Target, sialate O-acetylesterase from Edwardsiella tarda (possibly one domain of it): MPCARGGSAFTQETWGLSSRTRCDGGRLSLGVATPLYQDLRDRTRAALRHNPDNRLLAVIWMQGEFDLTTAEYAHQPALFQAMVARFRADMADMAPQMAGGRADRVPWICGDTCAYWQTTYPRQYATIYGAYRHCPLPALHFVPLMYDAQGMATPSNAPADDPDNPAMHYYGAASRDASNWTTALRAAHFSAPARRSLIPERLVAAILRHAQLPAETTSG

Starting binder, a nanobody of 121 residues: QVQLVESGGGLVQAGGSLRLSCAASGFTQEKIIIWWYRQAPGKEREWVAAIEIEFGLIWYADSVKGRFTISRDNAKNTVYLQMNSLKPEDTAVYYCNVAAADEDYELDFYWGQGTQVTVSA

Backbone model:
């Protein structure tokens, strides 16, 4: 198996944390002791320091897919929740730039994954995404993405079938051949139409529902 | 060097109680999570409970919620698993483990040798 990266999240500075993956079923790289956490923290702080009017509105967390494939998958929920608690503590001195005035009021928006992952790793999915769904930490919210409003699976495709990445060489050219990498059985990525509609629509709605928007400009 | 030693296992009748201990040493940081796992004969290892030391976060598997309680003694660097209302299906070898980051920025998981818990009907 080629080296695979986890899902991505769109936030001001959190995409780097969610992109860390293990190659060939390796080990989890998520946790407060890792350089990736330190990079997430430090880049978030740098972005906030760059302009005092910048605010951290929400953290979008779209990671978990390749953790499902690891032997250590059951460790992931505790590592994730400890990381959230540490991030909030590490941002406490920047409270004036936190939406809601406190780091623990900045919502973490944890997005679901597509049906391929639940079908392929049902126990692991129940463990990791169940923990996102029922997380006891404050201001942490799960966003269902697996099914549309009619109860049909949100469209997904093999990485090779992604029209947004026609030149991706690790799967791309060879996998455009119907005989090789393109199968409905490996529909592991939300489709480009879904990524431009249902997915961001639901994530943005969750941000707007849970984030405490900063007050408009003051006189003083 | 990281070392974990479990103790407190034994034979008990259904409905009884046991308290397991996990003594941990060789850590240079207080930012650790200690997990309890168990493995019954012929089955995969399954997660039971966890405690995060710095913030005091605690987790339980659904199968043990309300019956098991995890706690710590930071003075002795020891974590306990109090097991009440034991059932025959709790019979297993119980392991504690901890993760620590190595010099290559990867988590390594360190396991104890385990302690046997046997619950008779």
């Amino acid at each position: 198996m080629p080296c695979a990266r986890g899902g991505s999240a769109f936030t001001q500075e959190t995409w780097g944390l969610s992109s860390r993956t293990r190659c060939d079923g390796g080990r989890l790289s998520l946790g407060v002791a890792t350089p990736l956490y330190q990079d997430l923290r430090d880049r978030t702080r740098a972005a906030l320091r760059h302009n005092p009017d910048n605010r951290l509105l929400a953290v979008i967390w779209m990671q978990g897919e390749f953790d499902l494939t690891t032997a250590e998958y059951a460790h992931q929920p505790a590592l994730f929740q400890a990381m959230v608690a540490r991030f909030r503590a590490d941002m406490a001195d920047m409270a004036p730039q936190m939406a809601g005035g406190r780091a623990d009021r900045v919502p973490w928006i944890c997005g679901d994954t597509c049906a391929y992952w639940q079908t392929t790793y049902p126990r692991q999915y129940a463990t990791i995404y169940g923990a996102y769904r029922h997380c006891p930490l404050p201001a942490l919210h799960f966003v269902p993405l697996m099914y549309d409003a009619q109860g049909m699976a949100t469209p997904s495709n093999a990485p090779a079938d992604d029209p947004d990445n026609p030149a991706m060489h690790y799967y791309g050219a060879a996998s455009r051949d119907a005989s090789n990498w393109t199968t409905a059985l490996r529909a592991a990525h939300f489709s480009a139409p879904a990524r431009r509609s249902l997915i961001p629509e639901r994530l943005v709605a969750a941000i707007l529902r849970h984030a405490q928007l900063p007050a408009e400009t003051t006189s003083g | 060097q990281v070392q974990l030693v479990e103790s407190g296992g034994g034979l008990v009748q259904a409905g009884g109680s046991l308290r397991l201990s996990c003594a941990a040493s060789g850590f240079t940081q207080e930012k650790i999570i200690i997990w309890w796992y168990r493995q019954a004969p012929g089955k995969e290892r399954e997660w039971v409970a966890a405690i995060e030391i710095e913030f005091g976060l605690i987790w339980y598997a659904d199968s043990v919620k309300g019956r098991f309680t995890i706690s710590r003694d930071n003075a002795k660097n020891t974590v306990y698993l109090q097991m009440n209302s034991l059932k025959p299906e709790d019979t297993a070898v119980y392991y504690c483990n901890v993760a620590a980051a190595d010099e290559d920025y990867e988590l390594d998981f360190y396991w104890g040798q385990g302690t046997q818990v046997t619950v008779s009907a």

Residues are numbered sequentially along each chain, not by an antibody scheme. All structures and binding outcomes here are computed predictions, and none has been measured experimentally.

The site centers on a helical stretch of the target, from A74 to A89, flanked by loop residues including R27 to T34. At the start, binder I33 and W35 rest on target A78 and L79, while binder Y37 and N97 hydrogen-bond to target H75, and binder W59 to target Q81. The binder's CDR2 meets the R86 end of the stretch, and its CDR3 reaches the R27 loop. Each step makes one or more swaps in the template, meaning the best design so far, and is judged against it.

## Step 1: K31I

K31I, in CDR1, is predicted to be severely damaging. Binder K31 lies near target R86, so removing its positive charge might be expected to relieve repulsion. Yet the variant has no reliable docked arrangement, leaving no new contacts to explain the result. The starting design remains the template.

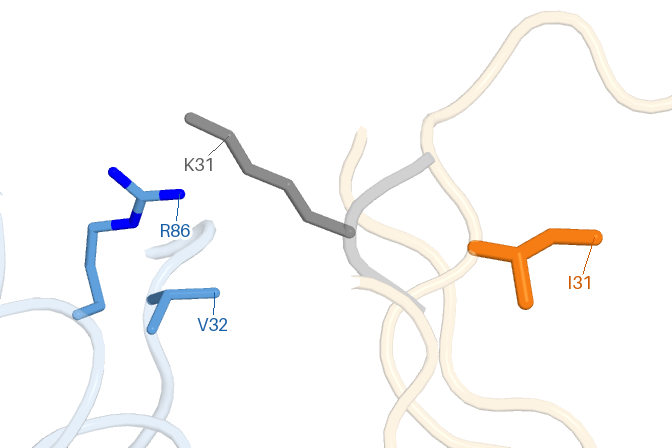
K31I laid onto the earlier design's pose near target V32 and R86, with the old side chain gray, the new one orange and target residues blue. Throughout, dashed lines are the polar contacts of just the one model drawn; the text follows the consensus of the predictions, so the two can differ.

## Step 2: L107Y

L107Y, in CDR3, is predicted to weaken binding. The leucine lies against target T34 and L79 and makes a backbone hydrogen bond to R27. Tyrosine keeps only L79, and the binder shifts: its Y105 reaches target R86, while its F109 and W111 lose target E72 and H75, respectively. The larger ring probably fits poorly between loop and helix, and leucine stays.

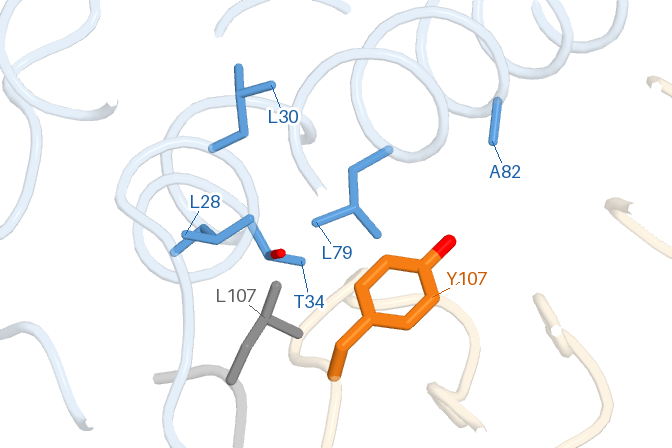
L107Y among target L28, L30, T34, L79 and A82.

## Step 3: Y105G

For Y105G, also in CDR3, the predicted effect is positive. Tyrosine only grazes target T34 and P35, and glycine does the same, so the contacts do not explain the gain. Glycine may let the loop bend more comfortably, since it allows backbone angles that other residues resist. Y105G enters the template.

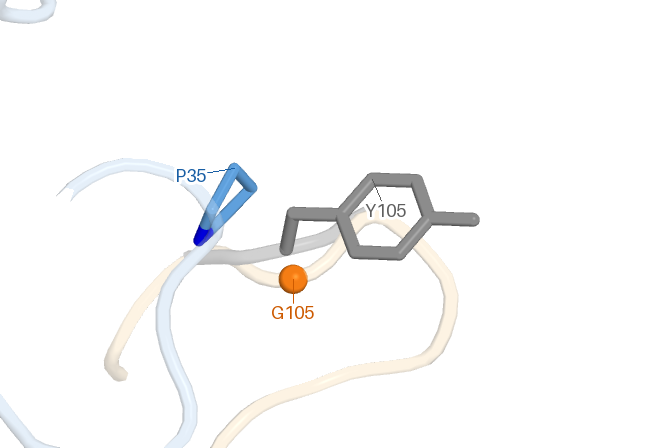
Y105G beside target P35.

## Step 4: K31I and D108E

Together, K31I and the CDR3 swap D108E are expected to reduce affinity sharply. In the template, binder K31 touches target V32 and remains near R86, while binder D108 forms a salt bridge with target R27. The variant cannot be placed with confidence. Step 1 makes K31I a suspect, but this pair alone cannot assign blame. Neither swap is kept.

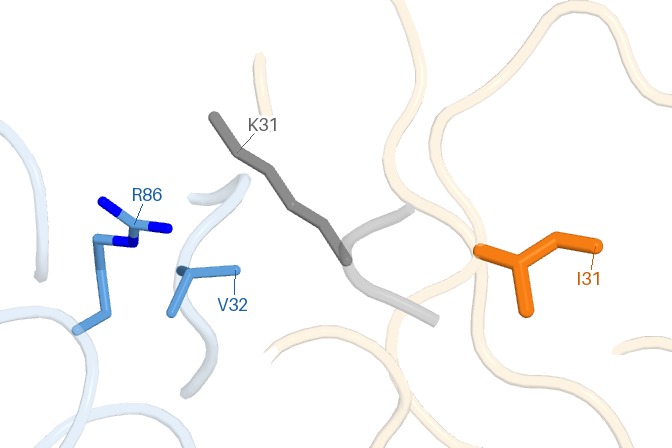
K31I laid onto the earlier design's pose, with target V32 and R86.

## Step 5: I32G and D108E

The pairing of I32G, in CDR1, with D108E is predicted to be advantageous. Binder position 32 has no consistent target contact before or after, so any effect there is presumably through the shape of CDR1. E108 preserves the salt bridge to target R27, carrying the same charge on a longer side chain. Either swap could be responsible, and both are carried forward.

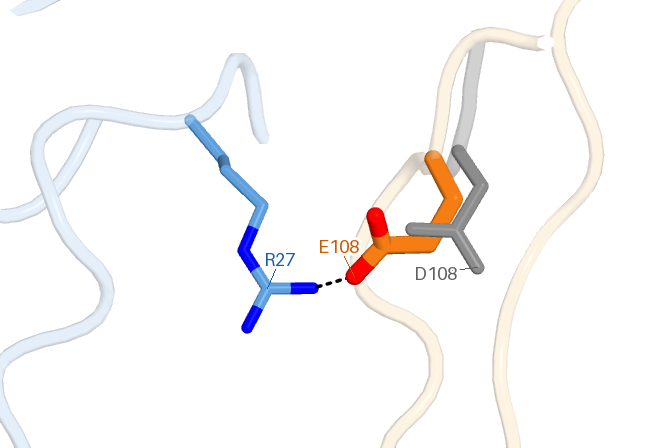
D108E beside target R27.

## Step 6: G105V

G105V is predicted to weaken binding greatly. Where glycine merely brushes target T34 and P35, valine sits against P35. An added contact need not be a benefit: valine branches close to the backbone and may restrict the CDR3 loop. The template keeps glycine.

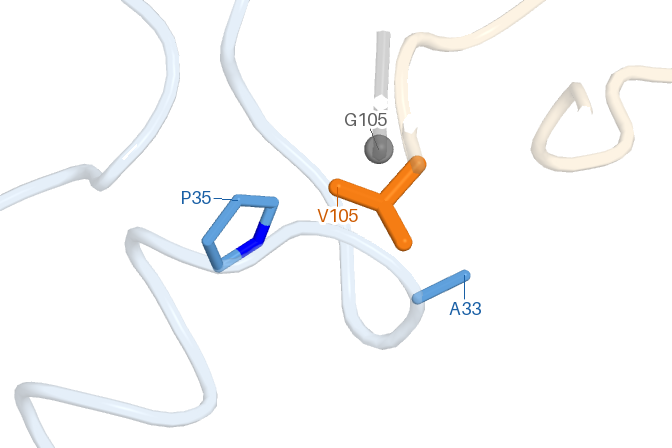
G105V near target A33 and P35.

## Step 7: E30D

E30D, in CDR1, is predicted to be tolerated, with essentially no change. Neither acid holds a lasting contact with the target, so shortening the side chain while keeping its charge plausibly matters little. The template retains E30.

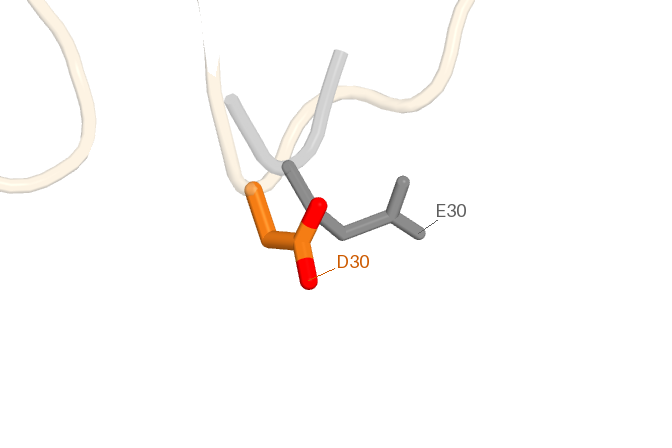
E30D, with no target residue close enough to be drawn.

## Step 8: E54W

The predicted effect of E54W, in CDR2, is negative. The glutamate forms a salt bridge with target R86, which tryptophan hardly reaches. Elsewhere, binder L107 gains side-chain contact and a backbone hydrogen bond with target L28, apparently too little to compensate. The arginine seems better served by an opposite charge than by a large ring, and E54 remains.

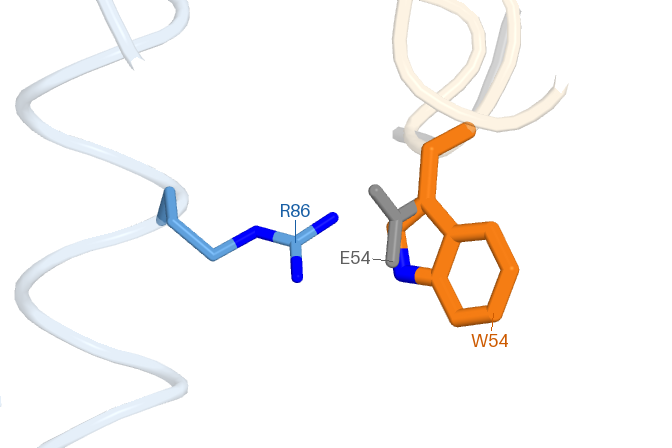
E54W beside target R86.

## Step 9: G105N

G105N is expected to reduce affinity. Asparagine settles against target P35, which glycine only skims. Binder E106 gains a salt bridge with target R20, while binder L107 loses target T34, suggesting that the loop rearranges. A polar side chain now joins the aromatic and branched ones in falling short of glycine, so the template is unchanged.

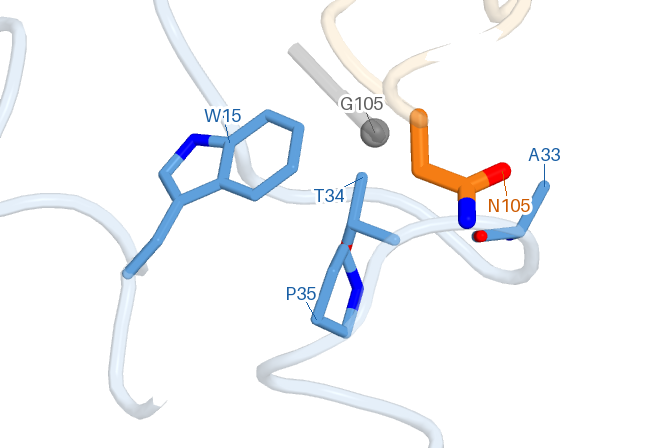
G105N among target W15, A33, T34 and P35.

## Step 10: F55Y

F55Y, in CDR2, is predicted to be highly damaging. The phenylalanine lies across target A85, R86 and A89, and with tyrosine no dependable pose emerges. The only addition is a hydroxyl, which may lack room or a hydrogen-bond partner on this alanine-rich helix face. Without a pose, that remains an inference. F55 is retained.

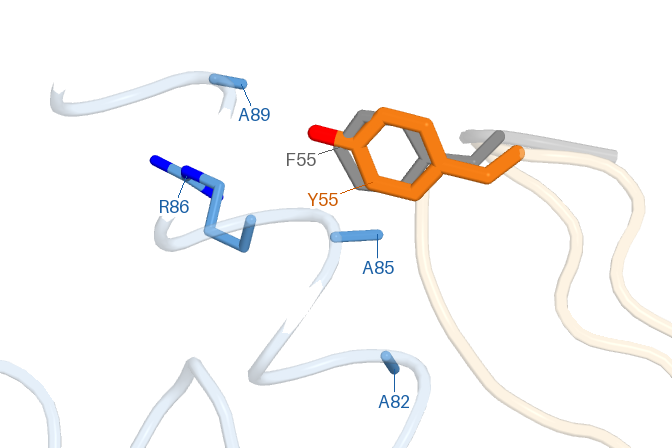
F55Y with target A82, A85, R86 and A89.

## Step 11: F55Y and E108D

Combining F55Y with E108D is predicted to weaken binding drastically. The template's F55 contact with the target helix and its E108 salt bridge to target R27 give way to an uncertain placement. F55Y alone has a similar effect in step 10, so this says little about the shorter acid at 108. Both swaps are discarded.

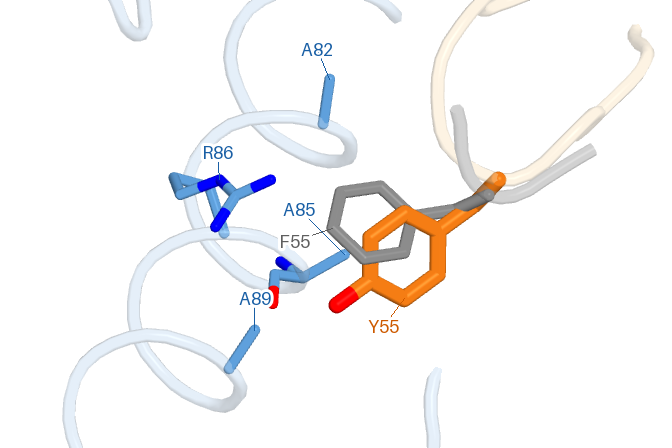
F55Y laid onto the earlier design's pose, with target A82, A85, R86 and A89.

## Step 12: I33K and F109M

For I33K in CDR1 with F109M in CDR3, the predicted effect is strongly negative. Binder I33 covers target A78, L79 and A82, and binder F109 fits against target L28, E72 and H75. The variant yields no trustworthy pose. Burying lysine's charge on a nonpolar patch could be costly, as could trading a flat ring for flexible methionine, but the two cannot be separated here. Neither is adopted.

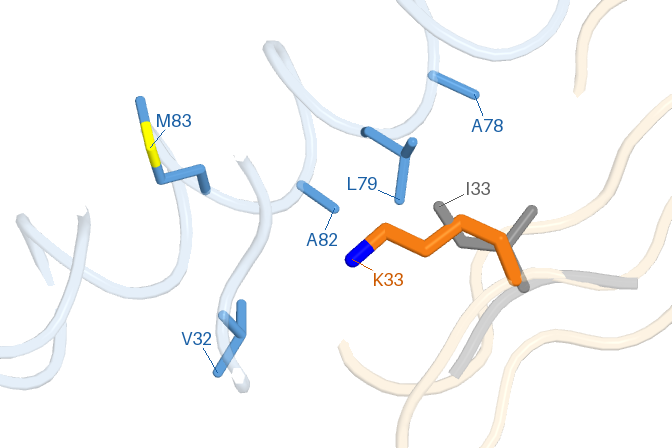
I33K laid onto the earlier design's pose, with target V32, A78, L79, A82 and M83.

## Step 13: F109Y

F109Y is expected to reduce affinity substantially. Tyrosine keeps phenylalanine's contact with target H75 but loses L28 and E72. The disturbance spreads along CDR3: binder L107 leaves target T34, and binder E108 loses its salt bridge to target R27. The hydroxyl probably displaces the ring and its neighbors with it. Phenylalanine stays.

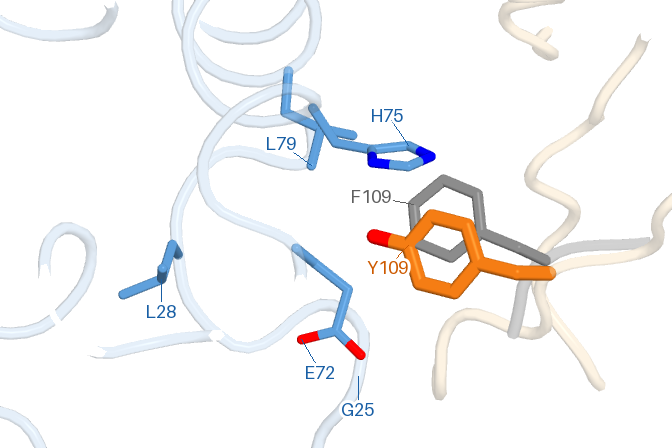
F109Y among target G25, L28, E72, H75 and L79.

## Step 14: K31I

On the current template, K31I is predicted to strengthen binding. The positive charge near target R86 disappears, and isoleucine lightly touches the nonpolar target residues V32, A33 and L79. Binder E30 now meets target A33, while binder L107 exchanges target T34 for L28, to which it also makes a backbone hydrogen bond. K31I joins the template.

This variant differs from the one in step 4 only by I32G. Glycine at binder position 32 therefore appears to make I31 acceptable, perhaps by letting CDR1 adjust. A swap's value can depend on its neighbors.

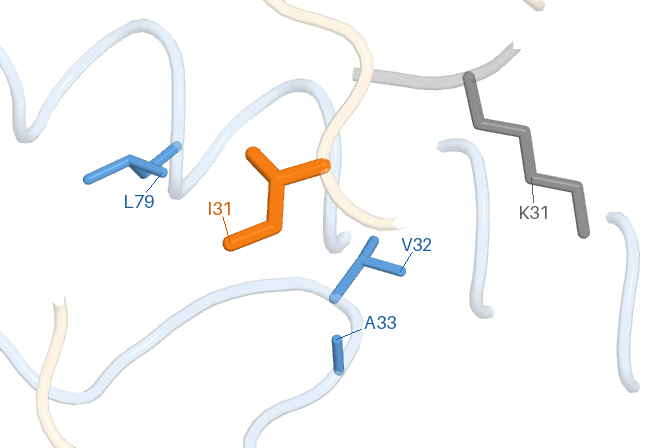
K31I with the old binder laid onto the new pose, near target V32, A33 and L79.

## Step 15: G105Y

G105Y, restoring the original residue, is predicted to be very damaging. Glycine skirts target S29, T34 and P35, whereas tyrosine rests on P35. As with valine and asparagine, fuller contact with the proline accompanies a poorer result, consistent with a loop that needs glycine's small size or flexibility. G105 is kept.

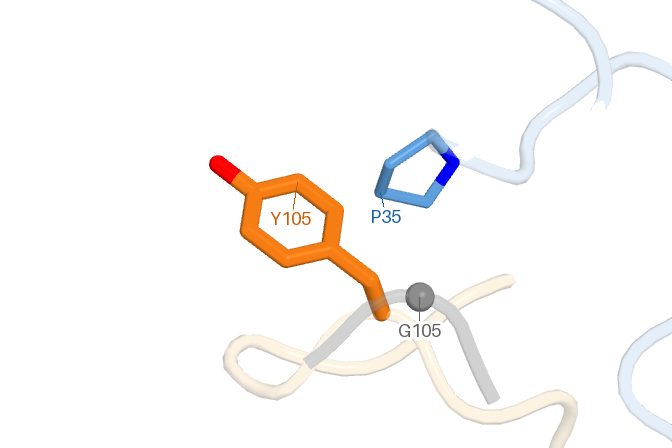
G105Y beside target P35.

## The resulting design

The best design overall comes from step 14 and carries K31I, I32G, Y105G and D108E. It is predicted to bind far more strongly than the starting nanobody, with a confidently modelled interface.

Final sequence: QVQLVESGGGLVQAGGSLRLSCAASGFTQEIGIIWWYRQAPGKEREWVAAIEIEFGLIWYADSVKGRFTISRDNAKNTVYLQMNSLKPEDTAVYYCNVAAADEDGELEFYWGQGTQVTVSA

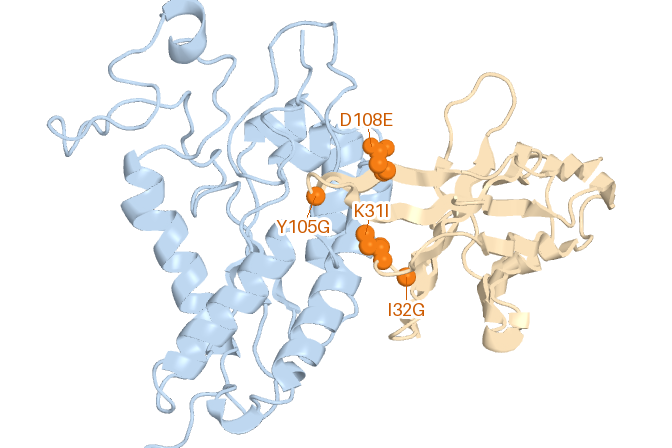
The whole final complex, with the target pale blue, the binder pale orange and side chains that differ from the start shown as orange spheres.

## What this target wants

The predictions favor nonpolar and aromatic cover along the target helix. Binder I33 and W35 lie over target A78 and L79, binder F55 over A85, R86 and A89, and binder F109 between L28, E72 and H75. Binder L107 links target L28 and L79. Binder Y37 and N97 hydrogen-bond to target H75, binder W111 rests against it, and binder W59 hydrogen-bonds to target Q81, though these positions, like W35, are never varied.

The target's arginines are modelled with acidic partners: binder E54 for R86, and binder D102, E106 and E108 for R27. Of these, only E54 is tested by removing its charge. The predictions also favor glycine at binder position 105, and isoleucine at 31 provided glycine sits at 32.

They argue against tyrosine at binder positions 55, 107 and 109, tryptophan in place of E54, and any of the tested side chains at 105. Lysine at 33 and methionine at 109 are disfavored as a pair, with their individual effects unresolved.